Side-chain substitutions in a minibinder against a Propionispira tetratricopeptide repeat-containing protein

The starting design is a 63-residue helical minibinder that rests its first and third helices against a mostly helical surface of a tetratricopeptide repeat-containing protein from Propionispira. All structures and outcomes described here are computational predictions, untested by experiment.

Target sequence: MFFWNNNKKKQEVPVIEKVEVADIEKLKEKIECLETDLTAALGKDRIACLNALGSAYMEIQDTEQAIHYYEISLEEDTVFGKACTDLMSLYNIKRREAAVAKDDEQLQLYLNKIDNLMQTTKTIMRKV

Starting binder: MSEKEVQKLFLEFFDELEKAKKKGISRRELRKLVYKYAKKLEKIGSDLAKIAAAFIEAILKNQ

Structure prediction before any mutation:
């Protein structure tokens, strides 16, 4: 029993653990390739590479690196897309972590980032 | 055509969200508002509508 079954110090089923490890190794290889590609990528190819990095880091649950690449992507190409949706989720994770840690500085930082992202998406959607 | 409808629904959601926040929105009320607009966007079914619905749903996790 995973999160509700505290008497099963575990576990999580071994099969799930094995699959997650294999998926992480594939994602790390993908990340290495993307970071290499990014060094020479320009224009739309650069934006696609930044978004792919954000997504891949999100899949391996590296919230900080996922935010890093998605923020660069939006800075360089401010459009409403998956980067916005993923950033909202990632900021929420960071906000909750800061609240649990009672880190007021980080809490304010991510509350401001959430507000800014909502305003940005509203501005994008007002433009035809 | 569907882009205009997605834009309208997205902005309408934020107008309703701001009104509800001024009145002291509960988590139940927020969930209902999110569900209402996410379902409307999902019926449109375009790529933009799917992204907009996902964004609105992500706001629920923020509350």
């Amino acid at each position: 029993m995973f999160f509700w079954n505290n008497n099963k110090k575990k576990q999580e089923v071994p099969v799930i653990e094995k699959v997650e490890v294999a998926d992480i190794e594939k994602l790390k290889e993908k990340i290495e390739c993307l970071e290499t590609d990014l060094t020479a990528a320009l224009g739309k190819d650069r934006i696609a590479c930044l978004n792919a990095l954000g997504s891949a880091y999100m899949e391996i649950q590296d919230t900080e690196q996922a935010i890093h690449y998605y923020e660069i992507s939006l800075e360089e190409d401010t459009v409403f897309g998956k980067a916005c949706t993923d950033l909202m989720s990632l900021y929420n994770i960071k906000r909750r972590e800061a609240a649990v840690a009672k880190d007021d500085e980080q809490l304010q930082l991510y509350l401001n980032k959430i507000d800014n992202l909502m305003q940005t998406t509203k501005t994008i959607m007002r433009k035809v | 055509m569907s882009e205009k409808e997605v834009q309208k629904l997205f902005l309408e959601f934020f107008d309703e969200l701001e009104k509800a926040k001024k009145k002291g929105i509960s988590r139940r009320e927020l969930r209902k508002l999110v569900y209402k607009y996410a379902k409307k966007l999902e019926k449109i079914g375009s790529d933009l509508a799917k992204i907009a619905a996902a964004f609105i749903e992500a706001i629920l996790k923020n509350q």

From helix 1, binder F10, L11 and F14 meet the target between M118 and R126. From helix 3, binder L48, I51, A52 and F55 surround target F80, while A58, I59 and N62 extend toward target M88, N92 and R95. Each step modifies the incumbent, the best design so far, and is compared with it. Substitutions always refer to the binder.

Step 1 combines Q7->F and F10->Y. Q7 grazes target M125, K127 and V128, and F10 contacts target F80, T121 and M125. The pair is predicted to be detrimental to binding. F7 lies against target M125 and R126, and Y10 adds a hydrogen bond to T121, but binder L11 loses M125 and helix 3 loses hydrogen bonds. Neither substitution can be blamed individually.

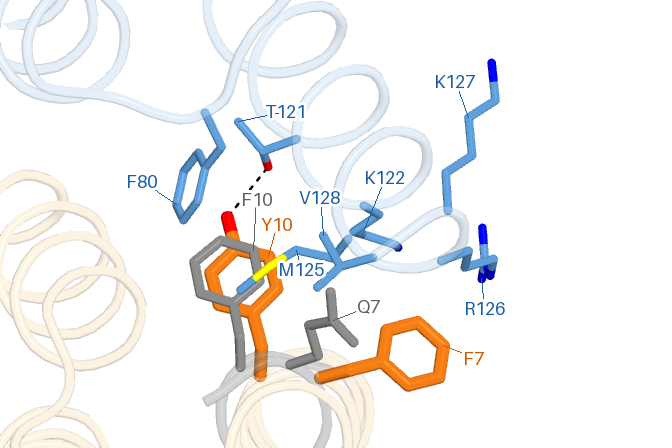
F10->Y and Q7->F near target F80, T121, M125 and R126, with old side chains in gray, new ones in orange and target residues in blue. Each close-up shows one of several predicted models, with close polar atoms joined by dashes; the text follows the consensus of the predictions, so the two can differ.

Step 2 introduces L48->W, at a contact with target F80, and A54->I, at the edge of target T85. The modelled association seems to deteriorate. I54 reaches T85, but W48 leaves F80 for target M125 and V128, possibly because the indole is too large for the leucine's place.

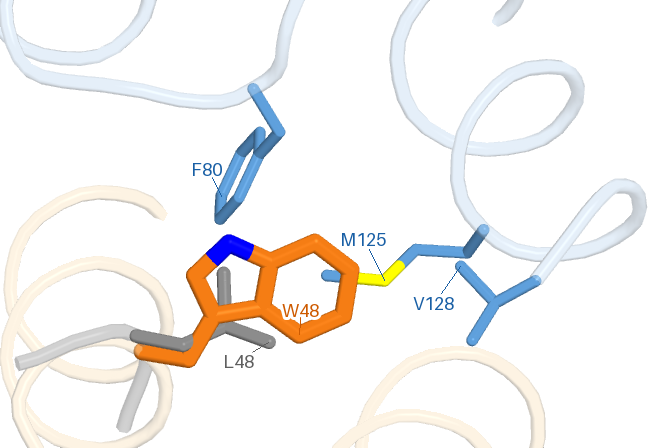
L48->W with target F80, M125 and V128.

Step 3 makes A52->W, where the alanine touches target F80. The predicted interaction loses much of its strength, and no reliable binding mode emerges. The space beside F80 probably accommodates a methyl group but not a bulky ring system.

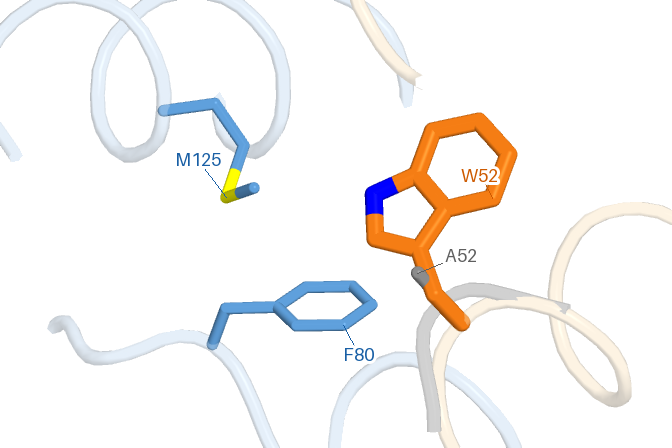
A52->W with target F80 and M125.

Step 4 pairs K4->I with F14->Y. K4 brushes target V128, and F14 lies against target M118 and K122. The computed hold stays about as it was. I4 makes no lasting contact, while Y14 keeps both partners and hydrogen-bonds to target T121 and the M118 backbone. Losses on helix 3 may offset these bonds, and the incumbent is retained.

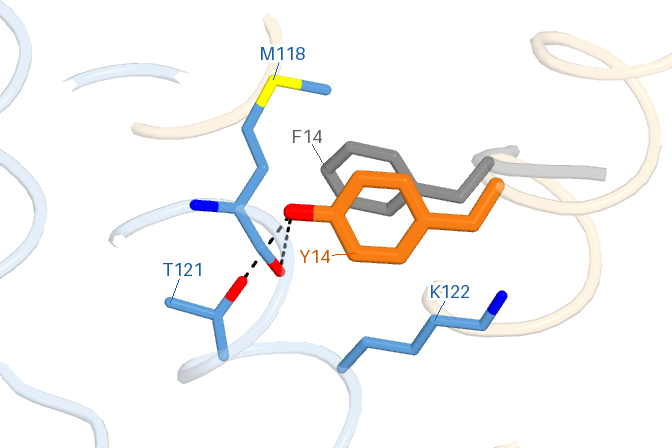
F14->Y with target M118, T121 and K122.

Step 5 combines Q7->F, beside target M125, with I51->N. I51 contacts target F80 and G81 and makes a backbone hydrogen bond with T85. Predicted engagement likely fades. F7 rests on M125, and N51 keeps the hydrogen bond but loses F80. The shorter, polar side chain may cover the target less well, although F7 could also be responsible.

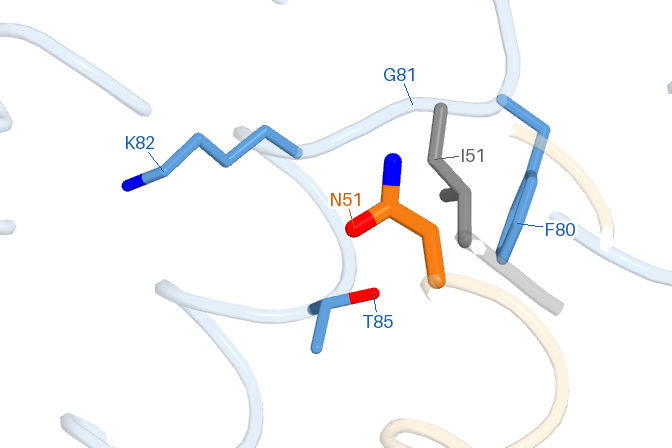
I51->N with target F80, G81, K82 and T85.

Step 6 makes V6->T and L11->A. V6 only skims target M125, whereas L11 spans target K122, M125 and R126. The prediction is a large impairment. T6 stays marginal and A11 retains only R126, while binder D15 gains a salt bridge to that arginine. Loss of the leucine's hydrophobic surface is the likelier cause.

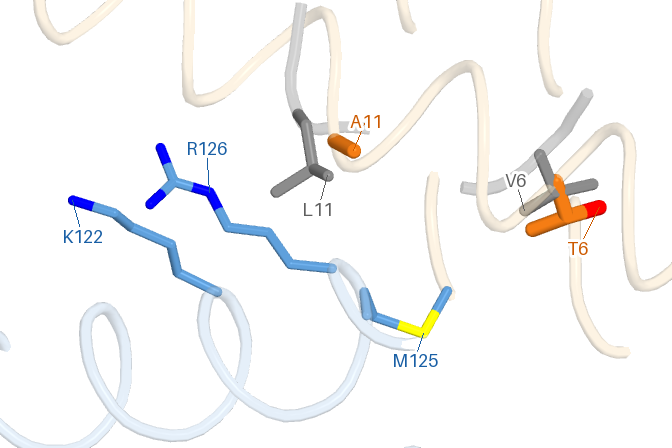
L11->A and V6->T with target K122, M125 and R126.

Step 7 tests F10->Q alone, replacing the ring that meets target F80, T121 and M125. This is predicted to be detrimental. Q10 gives up T121, and binder L11, F14 and F55 also lose contacts. A flexible amide probably fills this space less well than a flat ring.

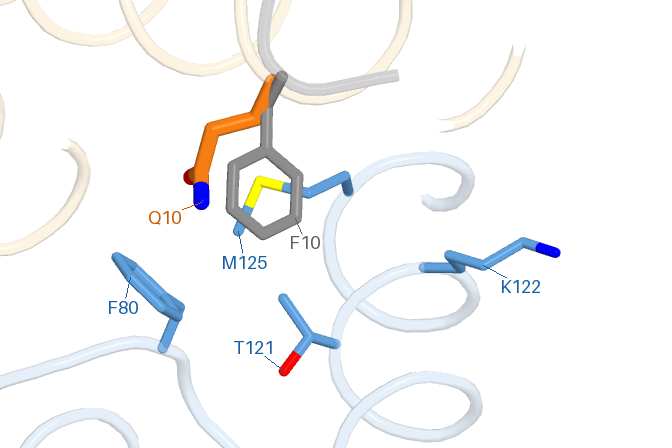
F10->Q with target F80, T121 and M125.

Step 8 makes F55->Y, in a pocket lined by target F80, C84, M88, L117, M118 and T121. The modelled association seems to hold, and the incumbent stays. Y55 trades M118 for T85 and hydrogen-bonds to T121. The preserved ring likely does most of the work, with the new bond roughly repaying the cost of burying a hydroxyl.

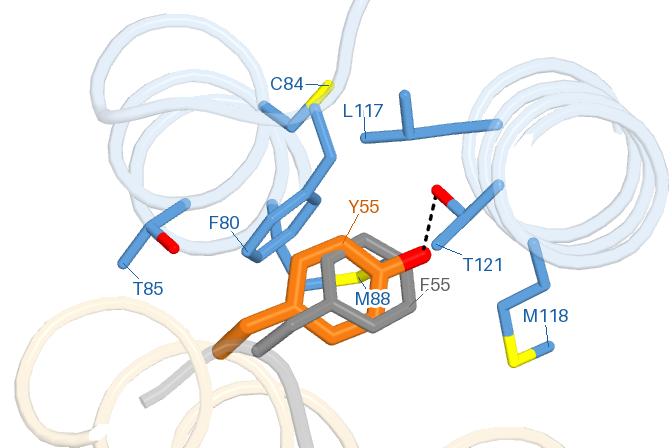
F55->Y with target F80, C84, T85, M88, L117 and T121.

Step 9 introduces Q7->K, where the glutamine makes glancing contact with target M125, K127 and V128. The predicted interaction gains strength, and this variant becomes the incumbent. K7 lies along M125 and hydrogen-bonds to the K127 backbone. Its long aliphatic stem and terminal amine seem to suit this edge, outweighing contacts lost by binder F55 and N62.

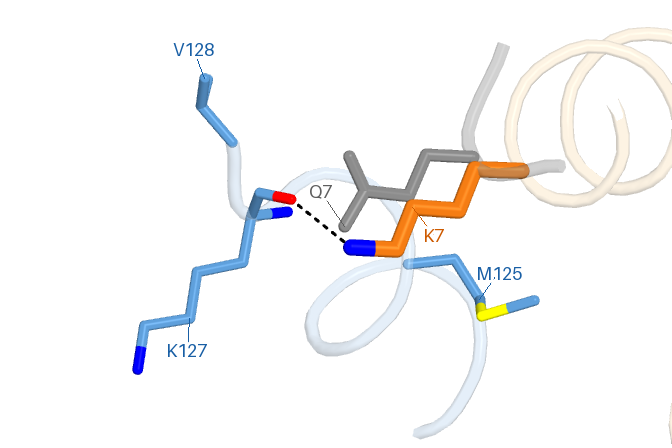
Q7->K with target M125, K127 and V128.

Step 10 makes F55->Q, replacing the ring held among target F80, C84, M88, L117 and T121. The computed hold becomes far looser, and the binder cannot be placed with confidence. A smaller, polar side chain presumably leaves this hydrophobic pocket poorly filled.

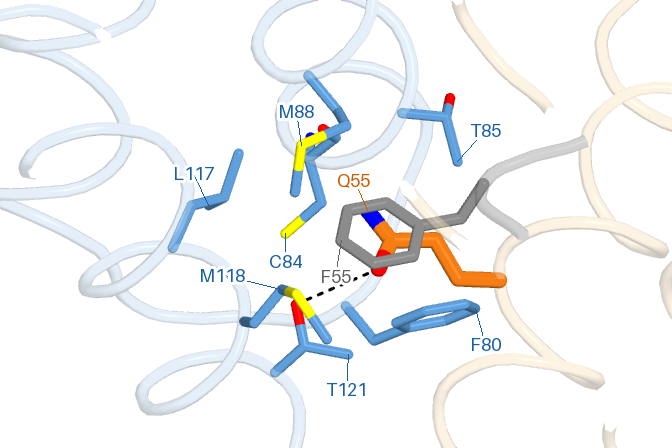
F55->Q with target F80, C84, M88, L117 and T121.

Step 11 pairs F14->D, at the contact with target M118 and K122, with Y35->W on helix 2, which has no persistent target contact. Predicted engagement likely fades. W35 stays off the interface, and D14 forms a salt bridge with K122, but binder F10 loses F80 and L11 loses K122. The ion pair apparently cannot replace the ring, though an indirect effect of W35 is possible.

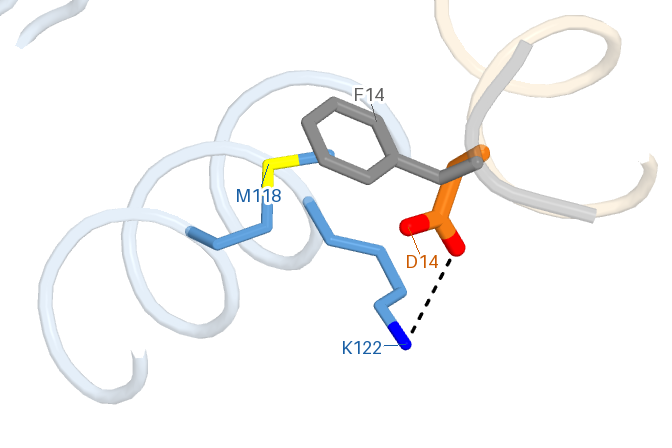
F14->D with target M118 and K122.

Step 12 tests N62->E, whose asparagine touches target I93 in the incumbent. The prediction is a probable wash, and the substitution is not kept. E62 gains a salt bridge to target R96 and a backbone hydrogen bond with R95. Such bonds may be worth little where water competes for them.

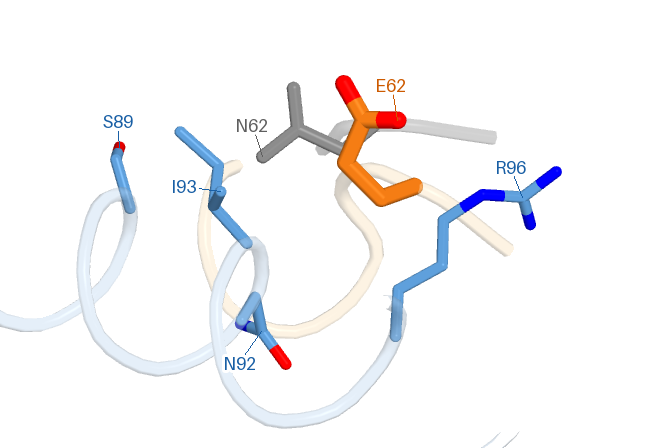
N62->E with target N92, I93 and R96.

Step 13 combines K61->E and N62->A. K61 grazes target S89 and N92, and N62 touches target I93. Together they are predicted to be beneficial, and both are carried forward. E61 makes a salt bridge with target R96 and a backbone hydrogen bond with R95, while A62 contacts I114 and makes a backbone hydrogen bond with N92. Because similar bonds from E62 brought no gain, removing a positive charge near the arginines or fitting alanine against I114 may also matter.

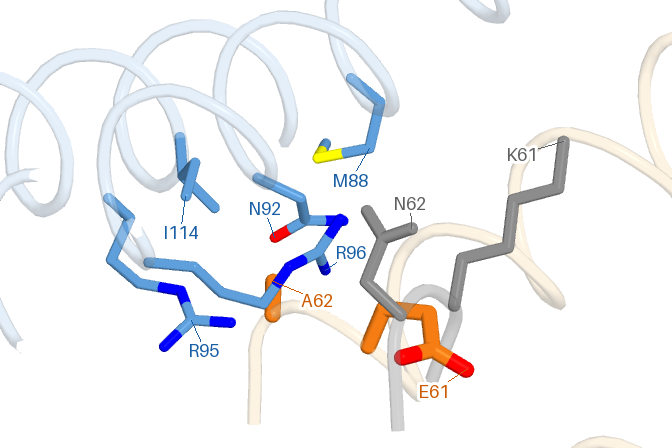
N62->A and K61->E with target N92, R95, R96 and I114, the old binder laid onto the new pose.

Step 14 makes I25->V, in a loop without lasting target contact, and A58->L. A58 touches target M88 and makes a backbone hydrogen bond with N92. The modelled association seems to improve, giving a new incumbent. V25 remains off the interface, while L58 keeps the bond and extends across target T85, M88 and S89. The leucine plausibly fills space that alanine left open, although its effect is not isolated.

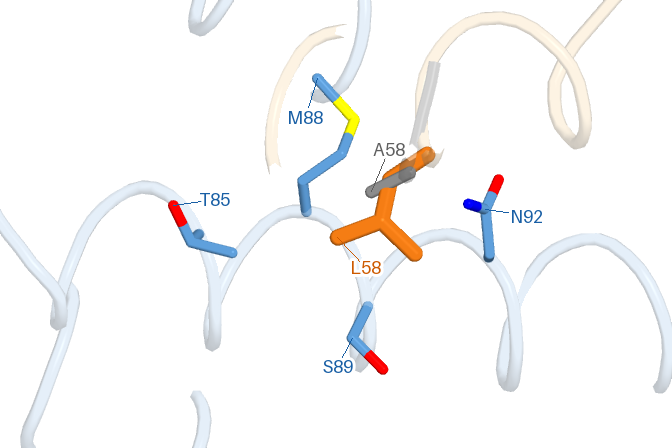
A58->L with target T85, M88, S89 and N92.

Step 15 pairs F10->H with I51->Q. F10 contacts target F80, T121 and M125, and I51 contacts target F80, G81 and K82. The predicted interaction keeps about the strength of the incumbent, which is retained. H10 preserves the ring contacts and hydrogen-bonds to T121, while Q51 loses F80 but adds a hydrogen bond to target T85. The polar gains may balance the lost hydrophobic contact.

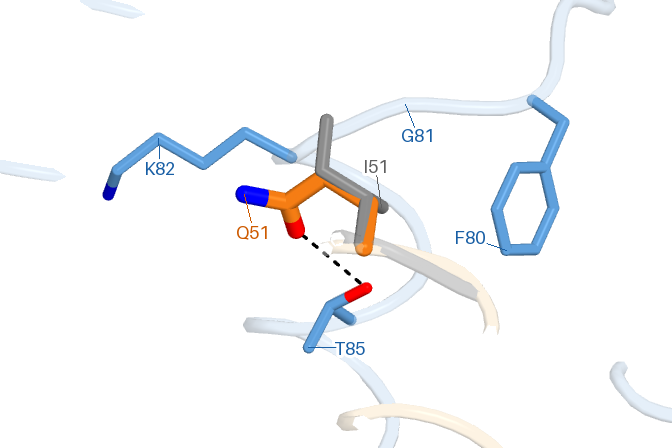
I51->Q with target F80, G81, K82 and T85, the old binder laid onto the new pose.

Step 16 combines F55->R, in the pocket by target F80 and M88, with I59->V, beside target M118. The computed hold is far looser, with no dependable bound arrangement. Burying a charge in the hydrophobic pocket is the probable cause, consistent with the glutamine result, though the shorter V59 may contribute.

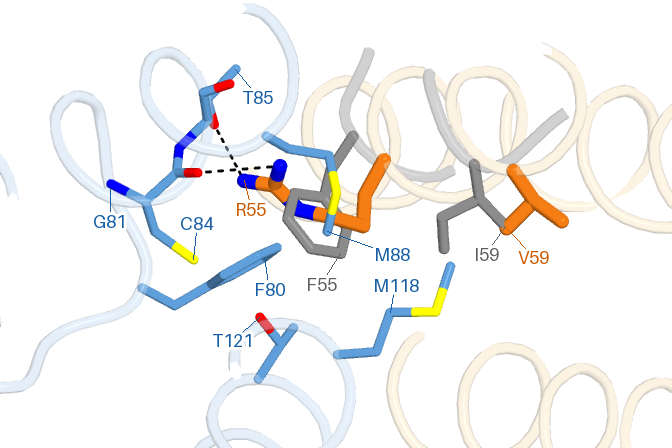
F55->R and I59->V with target F80, C84, M88, M118 and T121.

Step 17 tests F14->V at the contact with target M118 and K122. Predicted engagement likely fades. V14 still touches both, but binder F10 loses target F80, as it did alongside D14. A large ring at position 14 may therefore help seat helix 1 as well as cover the target.

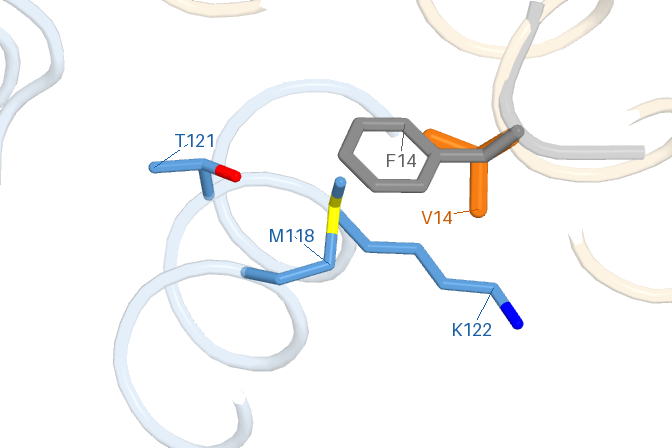
F14->V with target M118, T121 and K122.

The best design overall carries Q7->K, I25->V, A58->L, K61->E and N62->A. It is predicted to bind far better than the start, through a confidently modelled interface that also includes a salt bridge between binder E18 and target K122.

Final binder: MSEKEVKKLFLEFFDELEKAKKKGVSRRELRKLVYKYAKKLEKIGSDLAKIAAAFIELILEAQ

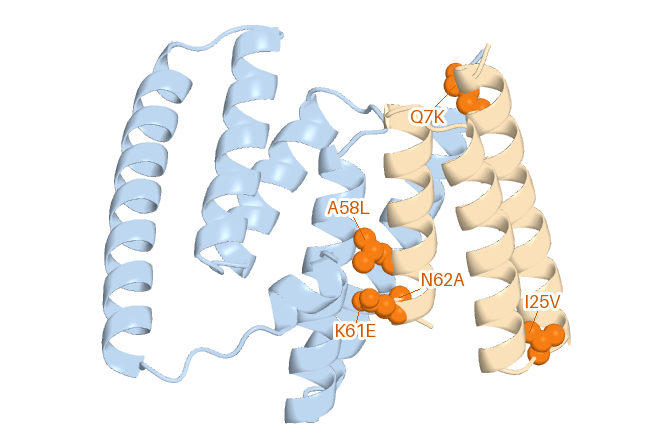
The final complex, with the target in pale blue, the binder in pale orange and side chains that differ from the start as orange spheres.

The predictions favor a hydrophobic core built around an aromatic ring at binder position 55, phenylalanine or tyrosine, in the pocket by target F80, M88 and T121. Helix 1 is best served by rings at 10 and 14 and leucine at 11, covering the target from M118 to R126. Beside target F80, they favor keeping leucine at 48 and alanine at 52, with isoleucine or possibly glutamine at 51. At the margins, they favor lysine at 7 for the target K127 backbone and, on evidence from paired substitutions, leucine at 58 over target M88 and glutamate at 61 with alanine at 62 near target R96 and I114. They argue against glutamine or arginine at 55, tryptophan beside F80, small side chains at 11 or 14, and giving up a well-seated ring for a salt bridge.